Designing a nanobody against a RelE/ParE family toxin

The target is a type II toxin-antitoxin system toxin of the RelE/ParE family from Rhodobacterales, or possibly one domain of it.

Target sequence: MAEWRLTAGSRADLRDIWAYSYDQWGEARASSYLSELEERFERLARLPFRDWGDIRPGLRSSRAERHVVFWQFDAEGVPAIAAILHERMNFLDHLKQRMGPTPE

The binder is a nanobody with three binding loops, CDR1 to CDR3, and its residues are numbered sequentially along the chain.

Starting nanobody sequence: QVQLVESGGGLVQAGGSLRLSCAASGFTLIGYRVAWYRQAPGKEREWVAAISSIIGRTKYADSVKGRFTISRDNAKNTVYLQMNSLKPEDTAVYYCYVPDLGGYWGQGTQVTVSA

Structure prediction before any mutation:
């Protein structure tokens, strides 16, 4: 039951989010936060989105708590999460660095 | 070096409980889906349970629903399978499996349920 999937980049983002959250607030709050992110990921296809097609055709973003999820449909029509960036980050800088035309 | 190490198997009487562990080393388990499979003597390996990449969502084979619980402890880099109300037909080698690492299998742990 794959309603969404991660990429190598978004896995790294999740590890960073977990580590930061754990360090700042402890295991219970870090786990709760990641659970809320996961719940949003399950609904990406139905959430409001911003179009980022100028960066990569089909790229979208949707808000998830204090983060913004960058994603697109893969060839099977499944949301593939390319990046999970904190809302205060400079998205263009991070996206251009990660999302050159990389087939995944 | 990437490893998945199962532990917690053993001999138990029907009706008993066991908890299996799948400890990951060489990589951080957050972001990876994990499943448990089992293989009884003379049978094909069958899916038992799965847990999603982050915290949460679980799925179970019909034969174990209500008796088995898969969980993950991201701080300990470990996935568990709690097996309650065990039956002789649960006897098998149990394997953890990570599809997102190109289909990586652990070495397995034997569970034997006596009548």
């Amino acid at each position: 039951m794959a309603e969404w999937r991660l990429t190598a980049g978004s896995r790294a983002d999740l590890r960073d989010i977990w580590a930061y959250s754990y360090d700042q607030w402890g295991e219970a709050r870090a786990s709760s936060y990641l659970s809320e992110l996961e719940e949003r990921f399950e609904r990406l296809a139905r959430l409001p989105f911003r179009d980022w097609g100028d960066i990569r055709p089909g790229l979208r973003s949707s808000r998830a708590e204090r983060h913004v999820v960058f994603w697109q449909f893969d060839a099977e029509g499944v949301p593939a999460i390319a990046a999970i960036l904190h809302e205060r980050m400079n998205f263009l800088d991070h996206l251009k660095q990660r999302m050159g035309p990389t087939p995944e | 070096q990437v490893q998945l190490v199962e532990s917690g198997g053993g001999l138990v009487q029907a009706g008993g409980s066991l908890r299996l562990s799948c400890a990951a080393s060489g990589f951080t388990l957050i972001g990876y889906r994990v499943a448990w499979y089992r293989q009884a003597p003379g049978k094909e390996r069958e899916w038992v349970a799965a847990i999603s990449s982050i915290i949460g969502r679980t799925k179970y084979a019909d034969s174990v629903k209500g008796r088995f619980t898969i969980s993950r402890d991201n701080a300990k880099n470990t996935v568990y399978l709690q097996m309650n109300s065990l039956k002789p037909e649960d006897t098998a080698v149990y394997y953890c499996y990570v599809p997102d690492l190109g289909g990586y299998w652990g070495q397995g742990t034997q569970v034997t349920v006596s009548a």

The site on the target includes the loop residues Met1, Trp4, Arg5 and Leu6, along with two helical stretches, Arg11 to Trp18 and Ser31 to Glu42. Every structure here is modelled, and every verdict on binding comes from a prediction, not a measurement. Each trial makes one swap in the nanobody and is compared with the best design so far, initially the starting design, which the model cannot place on the target with confidence.

What does Gly31Lys do in CDR1? The variant outperforms the starting design in silico by a wide margin and becomes the best design so far. A convincing pose appears, with the backbone of Lys31 hydrogen bonded to the target's Arg11. That bond does not require a lysine side chain, so the gain may come from replacing a flexible glycine and steadying the loop.

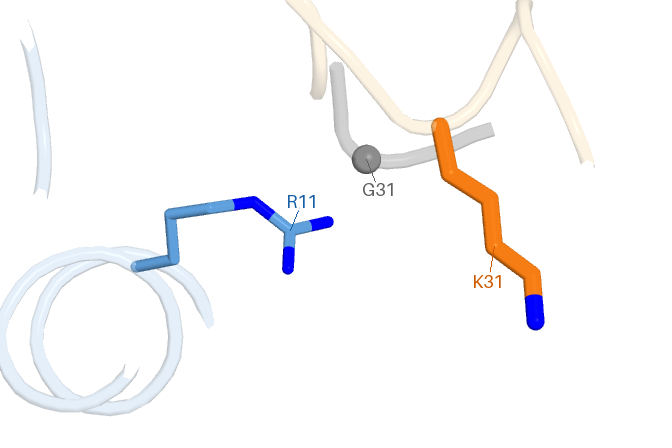
Gly31Lys near the target's Arg11, with the designs overlaid, the old side chain in gray, the new one in orange and target residues in blue. Here and below, any dashes link polar atoms that lie close in one sampled model; the text follows the consensus of the predictions, so the two can differ.

How does Ile55Met fare in CDR2? It is predicted to destabilize the complex greatly. Ile55 rests against the target's Ser31, Leu34 and Ser35, whereas the methionine variant has no reliable pose. Both side chains are hydrophobic, so this helical surface may prefer isoleucine's compact, branched shape to a long, flexible one.

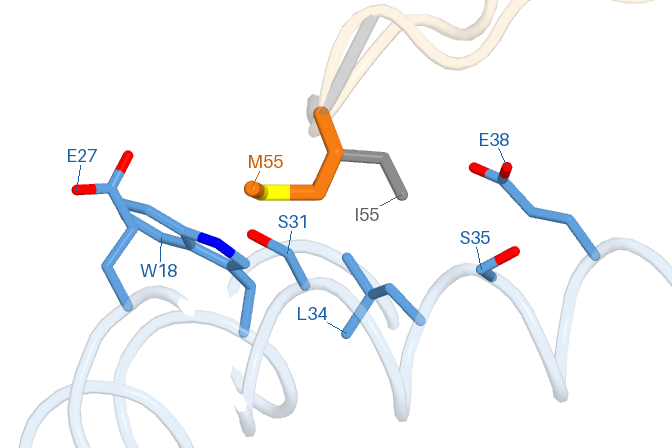
Ile55Met in overlay, near the target's Trp18, Ser31, Leu34 and Ser35.

What about Arg57Gln, also in CDR2? The predicted effect is strongly deleterious. Arg57 lies against the target's Ser35, hydrogen bonds to it, and forms salt bridges with Glu38, Glu39 and Glu42. With glutamine the binding arrangement becomes uncertain, plausibly because a neutral amide cannot complement this acidic patch.

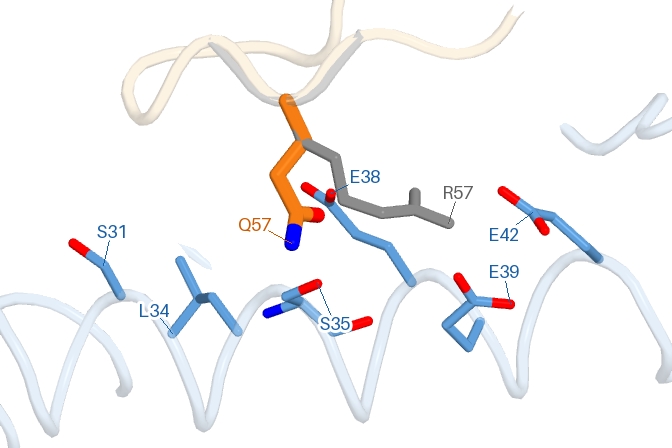
Arg57Gln in overlay, near the target's Ser35, Glu38, Glu39 and Glu42.

Does Ile55Pro suit CDR2? This variant underperforms badly in silico. Isoleucine's packing on the target's Ser31, Leu34 and Ser35 gives way to a complex that cannot be modelled with confidence. Proline has less reach and constrains the backbone, either of which could spoil the fit.

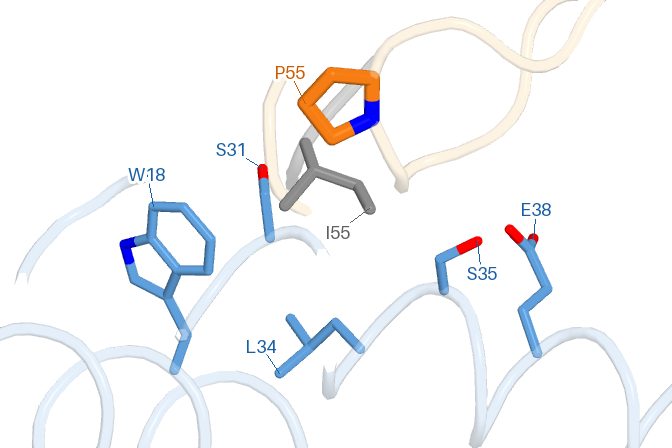
Ile55Pro beside the target's Trp18, Ser31, Leu34 and Ser35.

What follows from Ser52His in the same loop? A large destabilization is predicted. Ser52 hydrogen bonds to the target's Glu38, and no dependable pose emerges with histidine. Histidine can donate a hydrogen bond too, but its ring may be too bulky for the space a small hydroxyl occupies.

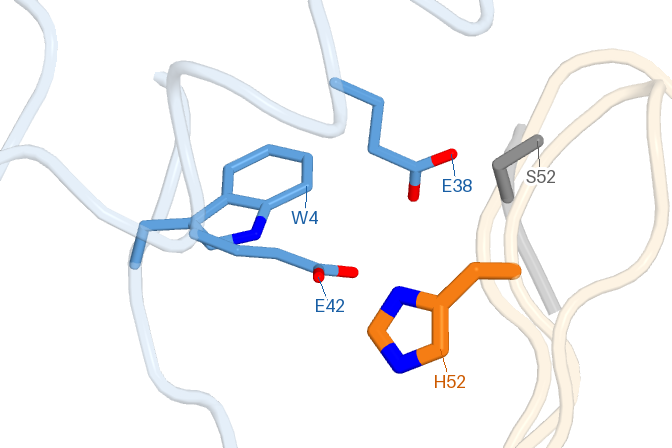
Ser52His with the target's Trp4, Glu38 and Glu42.

How does CDR2 respond to Ile54Val? The swap is predicted to be highly deleterious. Ile54 nestles among the target's Leu14, Arg15, Trp18 and Leu34, while the valine variant finds no clear placement. Valine is just one carbon smaller, which suggests that this largely hydrophobic patch needs to be filled closely.

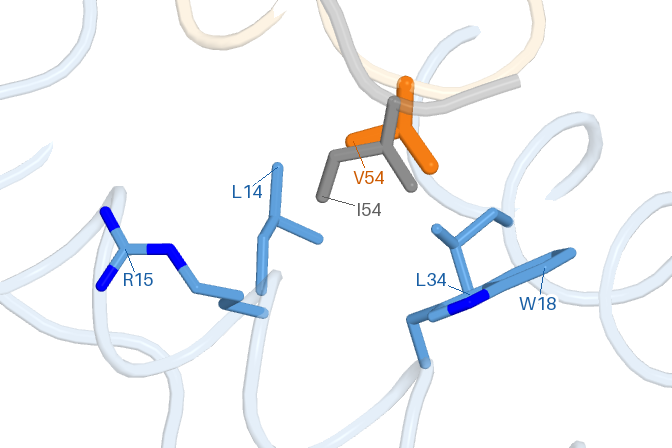
Ile54Val among the target's Leu14, Arg15, Trp18 and Leu34.

And what does Ser52Asp do? It underperforms the best design so far by a long way in silico. Serine's hydrogen bond to the target's Glu38 is lost along with any trustworthy pose. Aspartate would put a negative charge beside that glutamate, so repulsion is a likely cause.

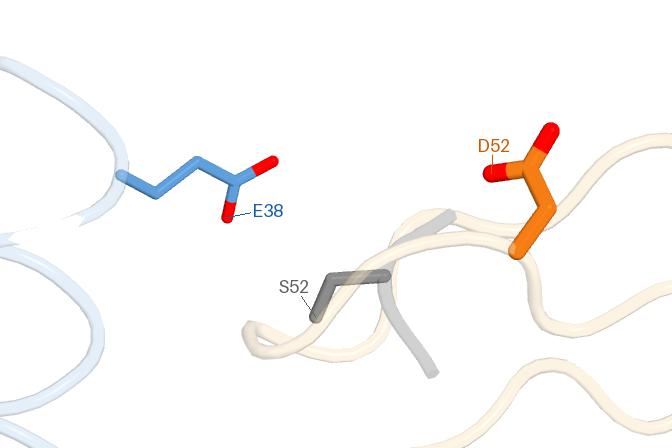
Ser52Asp beside the target's Glu38.

Does Lys59Arg make a difference in CDR2? It is predicted to stabilize the complex and is carried forward. Lys59 both packs against the target's Glu42 and forms a salt bridge with it; Arg59 keeps only the salt bridge. The contacts alone do not explain the gain, though arginine's flat guanidinium group may pair better with the carboxylate.

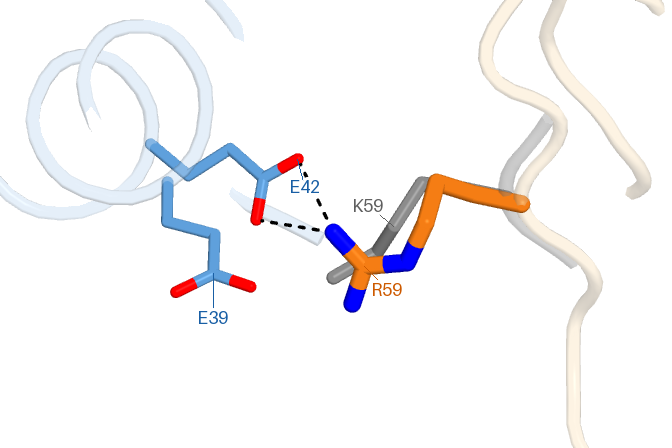
Lys59Arg near the target's Glu39 and Glu42.

What happens with Gly102Pro in CDR3? The swap is predicted to be beneficial, and it joins Lys31 and Arg59 in the best design so far. Glycine only grazes the target's Arg5, whereas the proline ring packs against it. The added contact, perhaps with a stiffer loop, seems to outweigh the loss of a salt bridge between the nanobody's Arg33 and the target's Glu3.

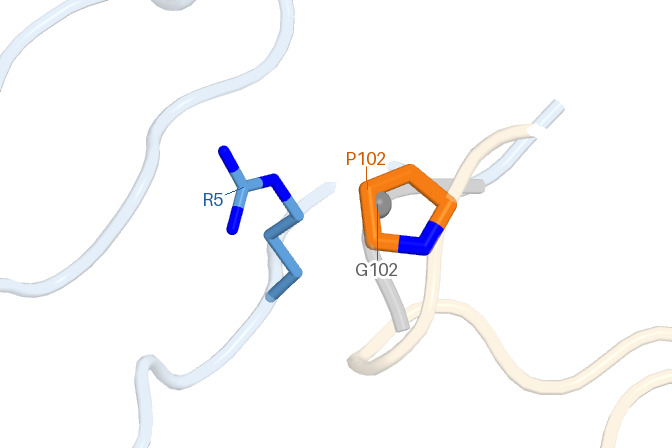
Gly102Pro beside the target's Arg5.

How does Tyr32Arg play out in CDR1? It is predicted to destabilize the complex severely. Tyr32 lies against the target's Arg11. The new arginine does too, but brings two positive charges close together, where they probably repel. The nanobody's Ser52 also loses its hydrogen bond to the target's Glu38.

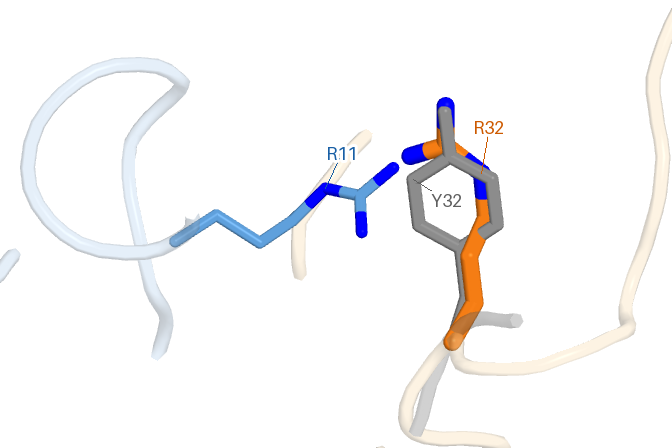
Tyr32Arg beside the target's Arg11.

Where does Arg57Tyr lead? The variant underperforms heavily in silico. In the best design so far, Arg57 touches and hydrogen bonds to the target's Ser35 and pairs with Glu38 and Glu42. With tyrosine, the model settles on no firm pose. A large polar side chain without a positive charge appears to be insufficient.

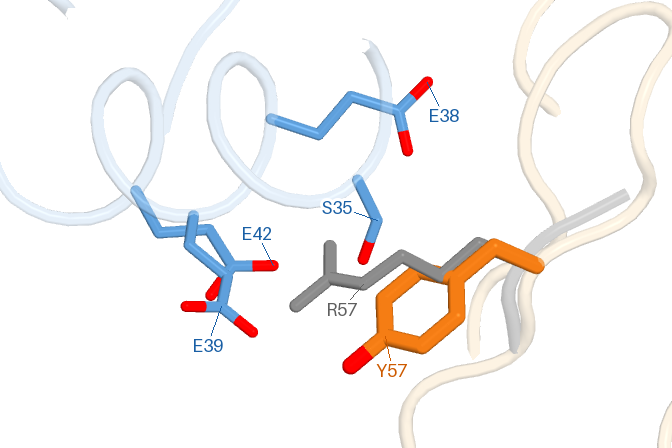
Arg57Tyr in overlay, near the target's Ser35, Glu38, Glu39 and Glu42.

What is the effect of Asp100Met in CDR3? The prediction is sharply deleterious. Asp100 hydrogen bonds to the backbone of the target's Leu6 and packs against Leu6 and Arg11, while the methionine variant cannot be placed reliably. Methionine is a poor hydrogen bond acceptor and also removes a negative charge that probably suits the nearby target arginines.

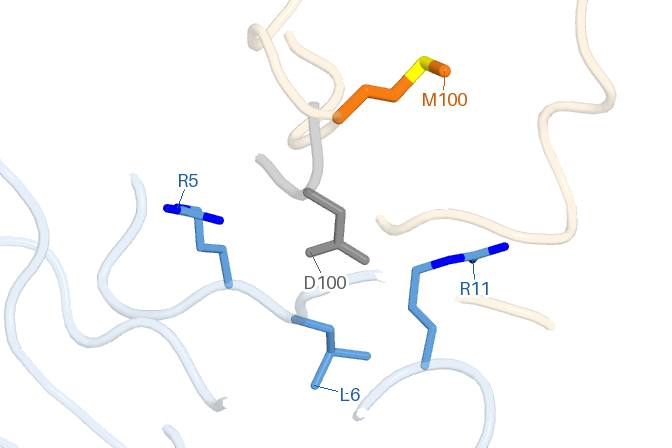
Asp100Met in overlay, near the target's Arg5, Leu6 and Arg11.

How does Tyr32Leu compare? It underperforms by a large margin in silico. Leucine hardly reaches the target's Arg11, against which tyrosine packs, and new packing between the nanobody's Arg59 and the target's Glu42 does not compensate. An aromatic ring may be what matters, since it offers arginine a broad, electron-rich face.

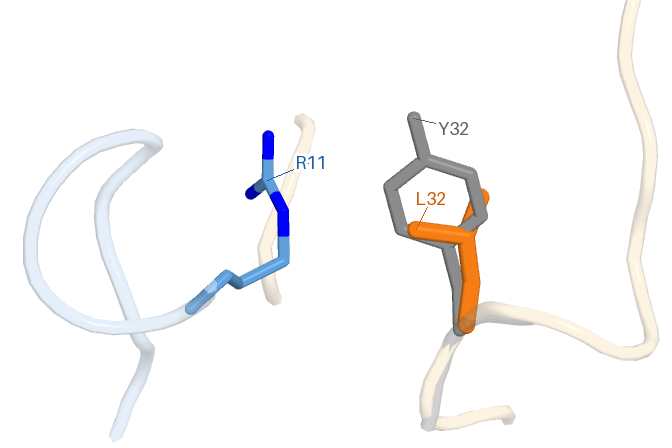
Tyr32Leu beside the target's Arg11.

What comes of Arg57His? The complex is predicted to be much less stable. Histidine, shorter and mostly uncharged, only brushes the target's Ser35 and makes none of arginine's salt bridges. The effect spreads along CDR2, as Ser52 loses its bond to the target's Glu38 and Ile55 its packing on Ser35.

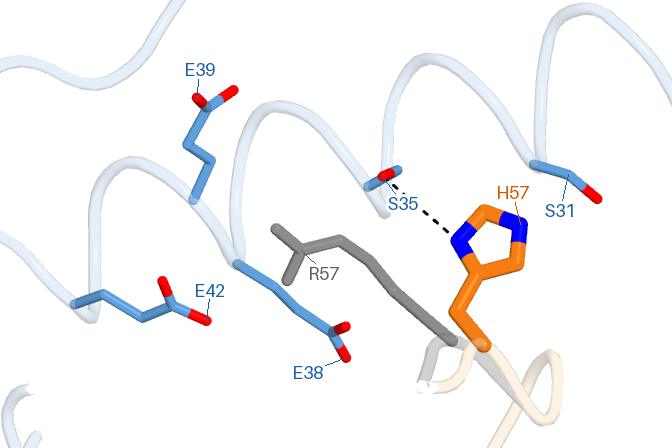
Arg57His near the target's Ser35, Glu38, Glu39 and Glu42.

And Arg57Lys, which keeps the charge? It is predicted to be strongly deleterious as well. Lysine retains the hydrogen bond to the target's Ser35, but pairs with Glu39 instead of Glu38 and Glu42, and the nanobody's Ser52 lets go of Glu38. Charge alone seems inadequate here, and arginine's ability to bond in several directions probably matters.

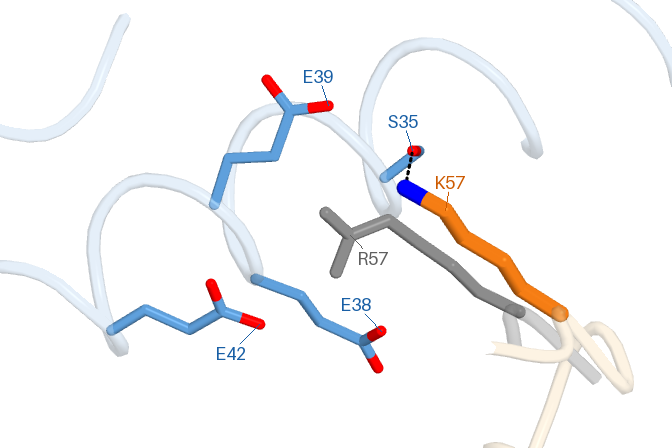
Arg57Lys near the target's Ser35, Glu38, Glu39 and Glu42.

What does Arg33Gln change in CDR1? It is predicted to be roughly neutral and is not adopted. Like arginine, glutamine packs against the target's Trp4 and hydrogen bonds to its backbone, so a charge seems unnecessary. Elsewhere, the nanobody's Arg59 gains packing on the target's Glu42, while framework residue Trp47 loses its packing on Met1 and Arg57 its salt bridge to Glu38.

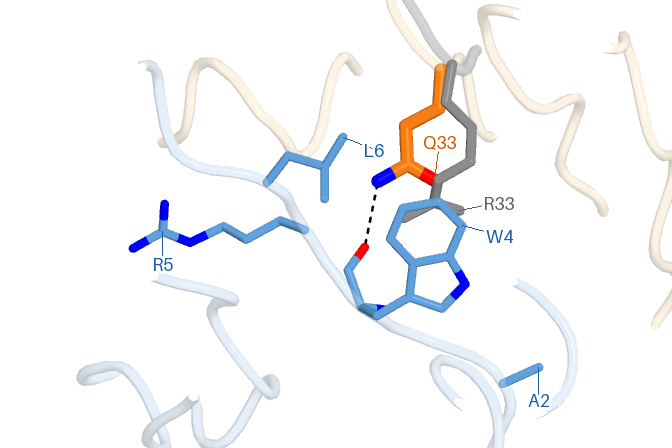
Arg33Gln near the target's Ala2, Trp4, Arg5 and Leu6.

What if Arg59Lys returns lysine to CDR2? The variant underperforms in silico. Either side chain forms a salt bridge with the target's Glu42, but with lysine the nanobody's Asp100 no longer packs against the target's Arg11. This agrees with the earlier preference for arginine, which may help seat the nanobody as a whole.

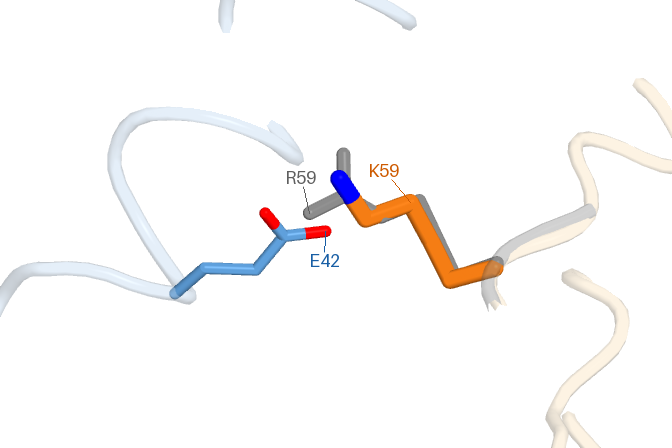
Arg59Lys beside the target's Glu42.

How does Tyr32Met do? It is predicted to be deleterious, though less so than leucine or arginine here. Methionine keeps tyrosine's packing on the target's Arg11, but the nanobody's Asp100 loses its own. A long, uncharged side chain appears to be only a partial substitute for the ring.

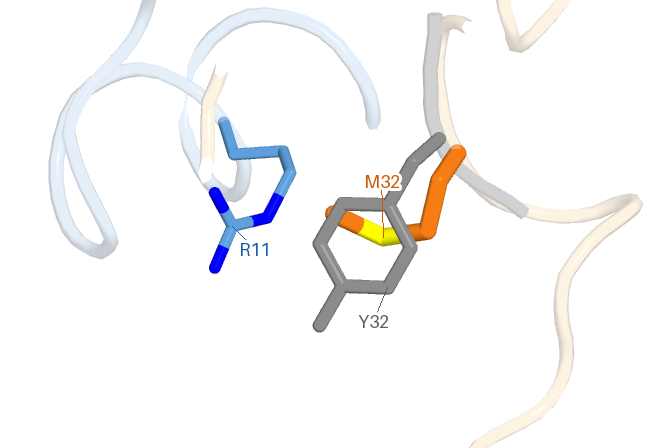
Tyr32Met beside the target's Arg11.

What results from Arg59Ser? The swap is predicted to destabilize the complex. Serine gives up the salt bridge and scarcely meets the target's Glu42 or Ala2, while the nanobody's Arg57 loses its hydrogen bond to Ser35 and salt bridge to Glu38. The nanobody's Arg33 gains a hydrogen bond to the backbone of the target's Ala2, and Trp47 now packs on Ala2 and Glu3, but these apparently cannot offset the losses along the acidic helix.

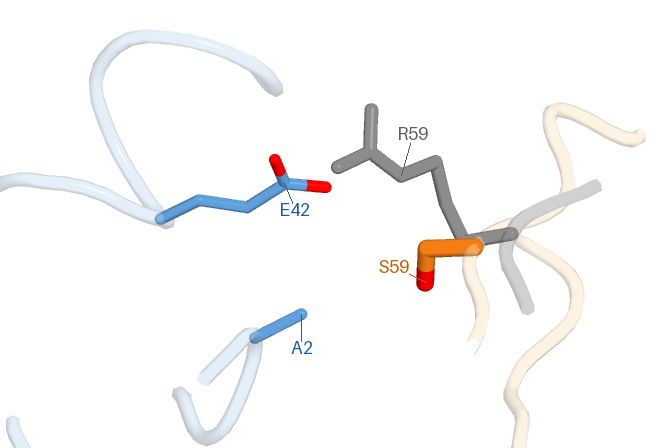
Arg59Ser near the target's Ala2 and Glu42.

The best design overall is Gly31Lys/Lys59Arg/Gly102Pro, which far outperforms the starting nanobody in silico and has a confidently predicted interface.

Final nanobody sequence: QVQLVESGGGLVQAGGSLRLSCAASGFTLIKYRVAWYRQAPGKEREWVAAISSIIGRTRYADSVKGRFTISRDNAKNTVYLQMNSLKPEDTAVYYCYVPDLPGYWGQGTQVTVSA

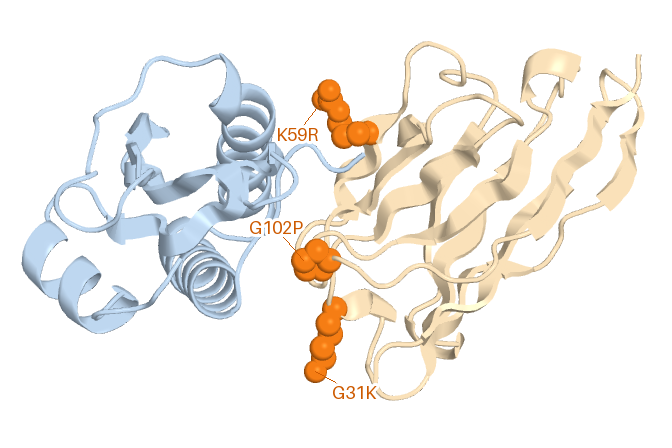
The whole final complex, with the target in pale blue, the nanobody in pale orange and side chains that differ from the start as orange spheres.

What, then, does this target want from a binder? The predictions favor a CDR2 that matches both shape and charge. Isoleucines at 54 and 55 cover the target's hydrophobic patch around Trp18 and Leu34, the small hydroxyl of Ser52 bonds to Glu38, and arginines at 57 and 59 meet the acidic surface at Glu38 and Glu42.

In the other loops, the predictions favor aromatic Tyr32 against the target's Arg11, Asp100 as a hydrogen bond partner for the backbone of Leu6, and Pro102 against Arg5. Lysine is preferred to glycine at 31, although it has no clear contact in the final model. Position 33 accepts arginine or glutamine to bond with the backbone of the target's Trp4, and framework Trp47 rests on Met1.

The predictions argue against placing like charges next to the target's Arg11 or Glu38, adding bulk at 52, and giving up the ring at 32 or the carboxylate at 100. Even conservative swaps call for caution, since valine at 54, methionine at 55 and lysine at 57 or 59 are all predicted to weaken binding.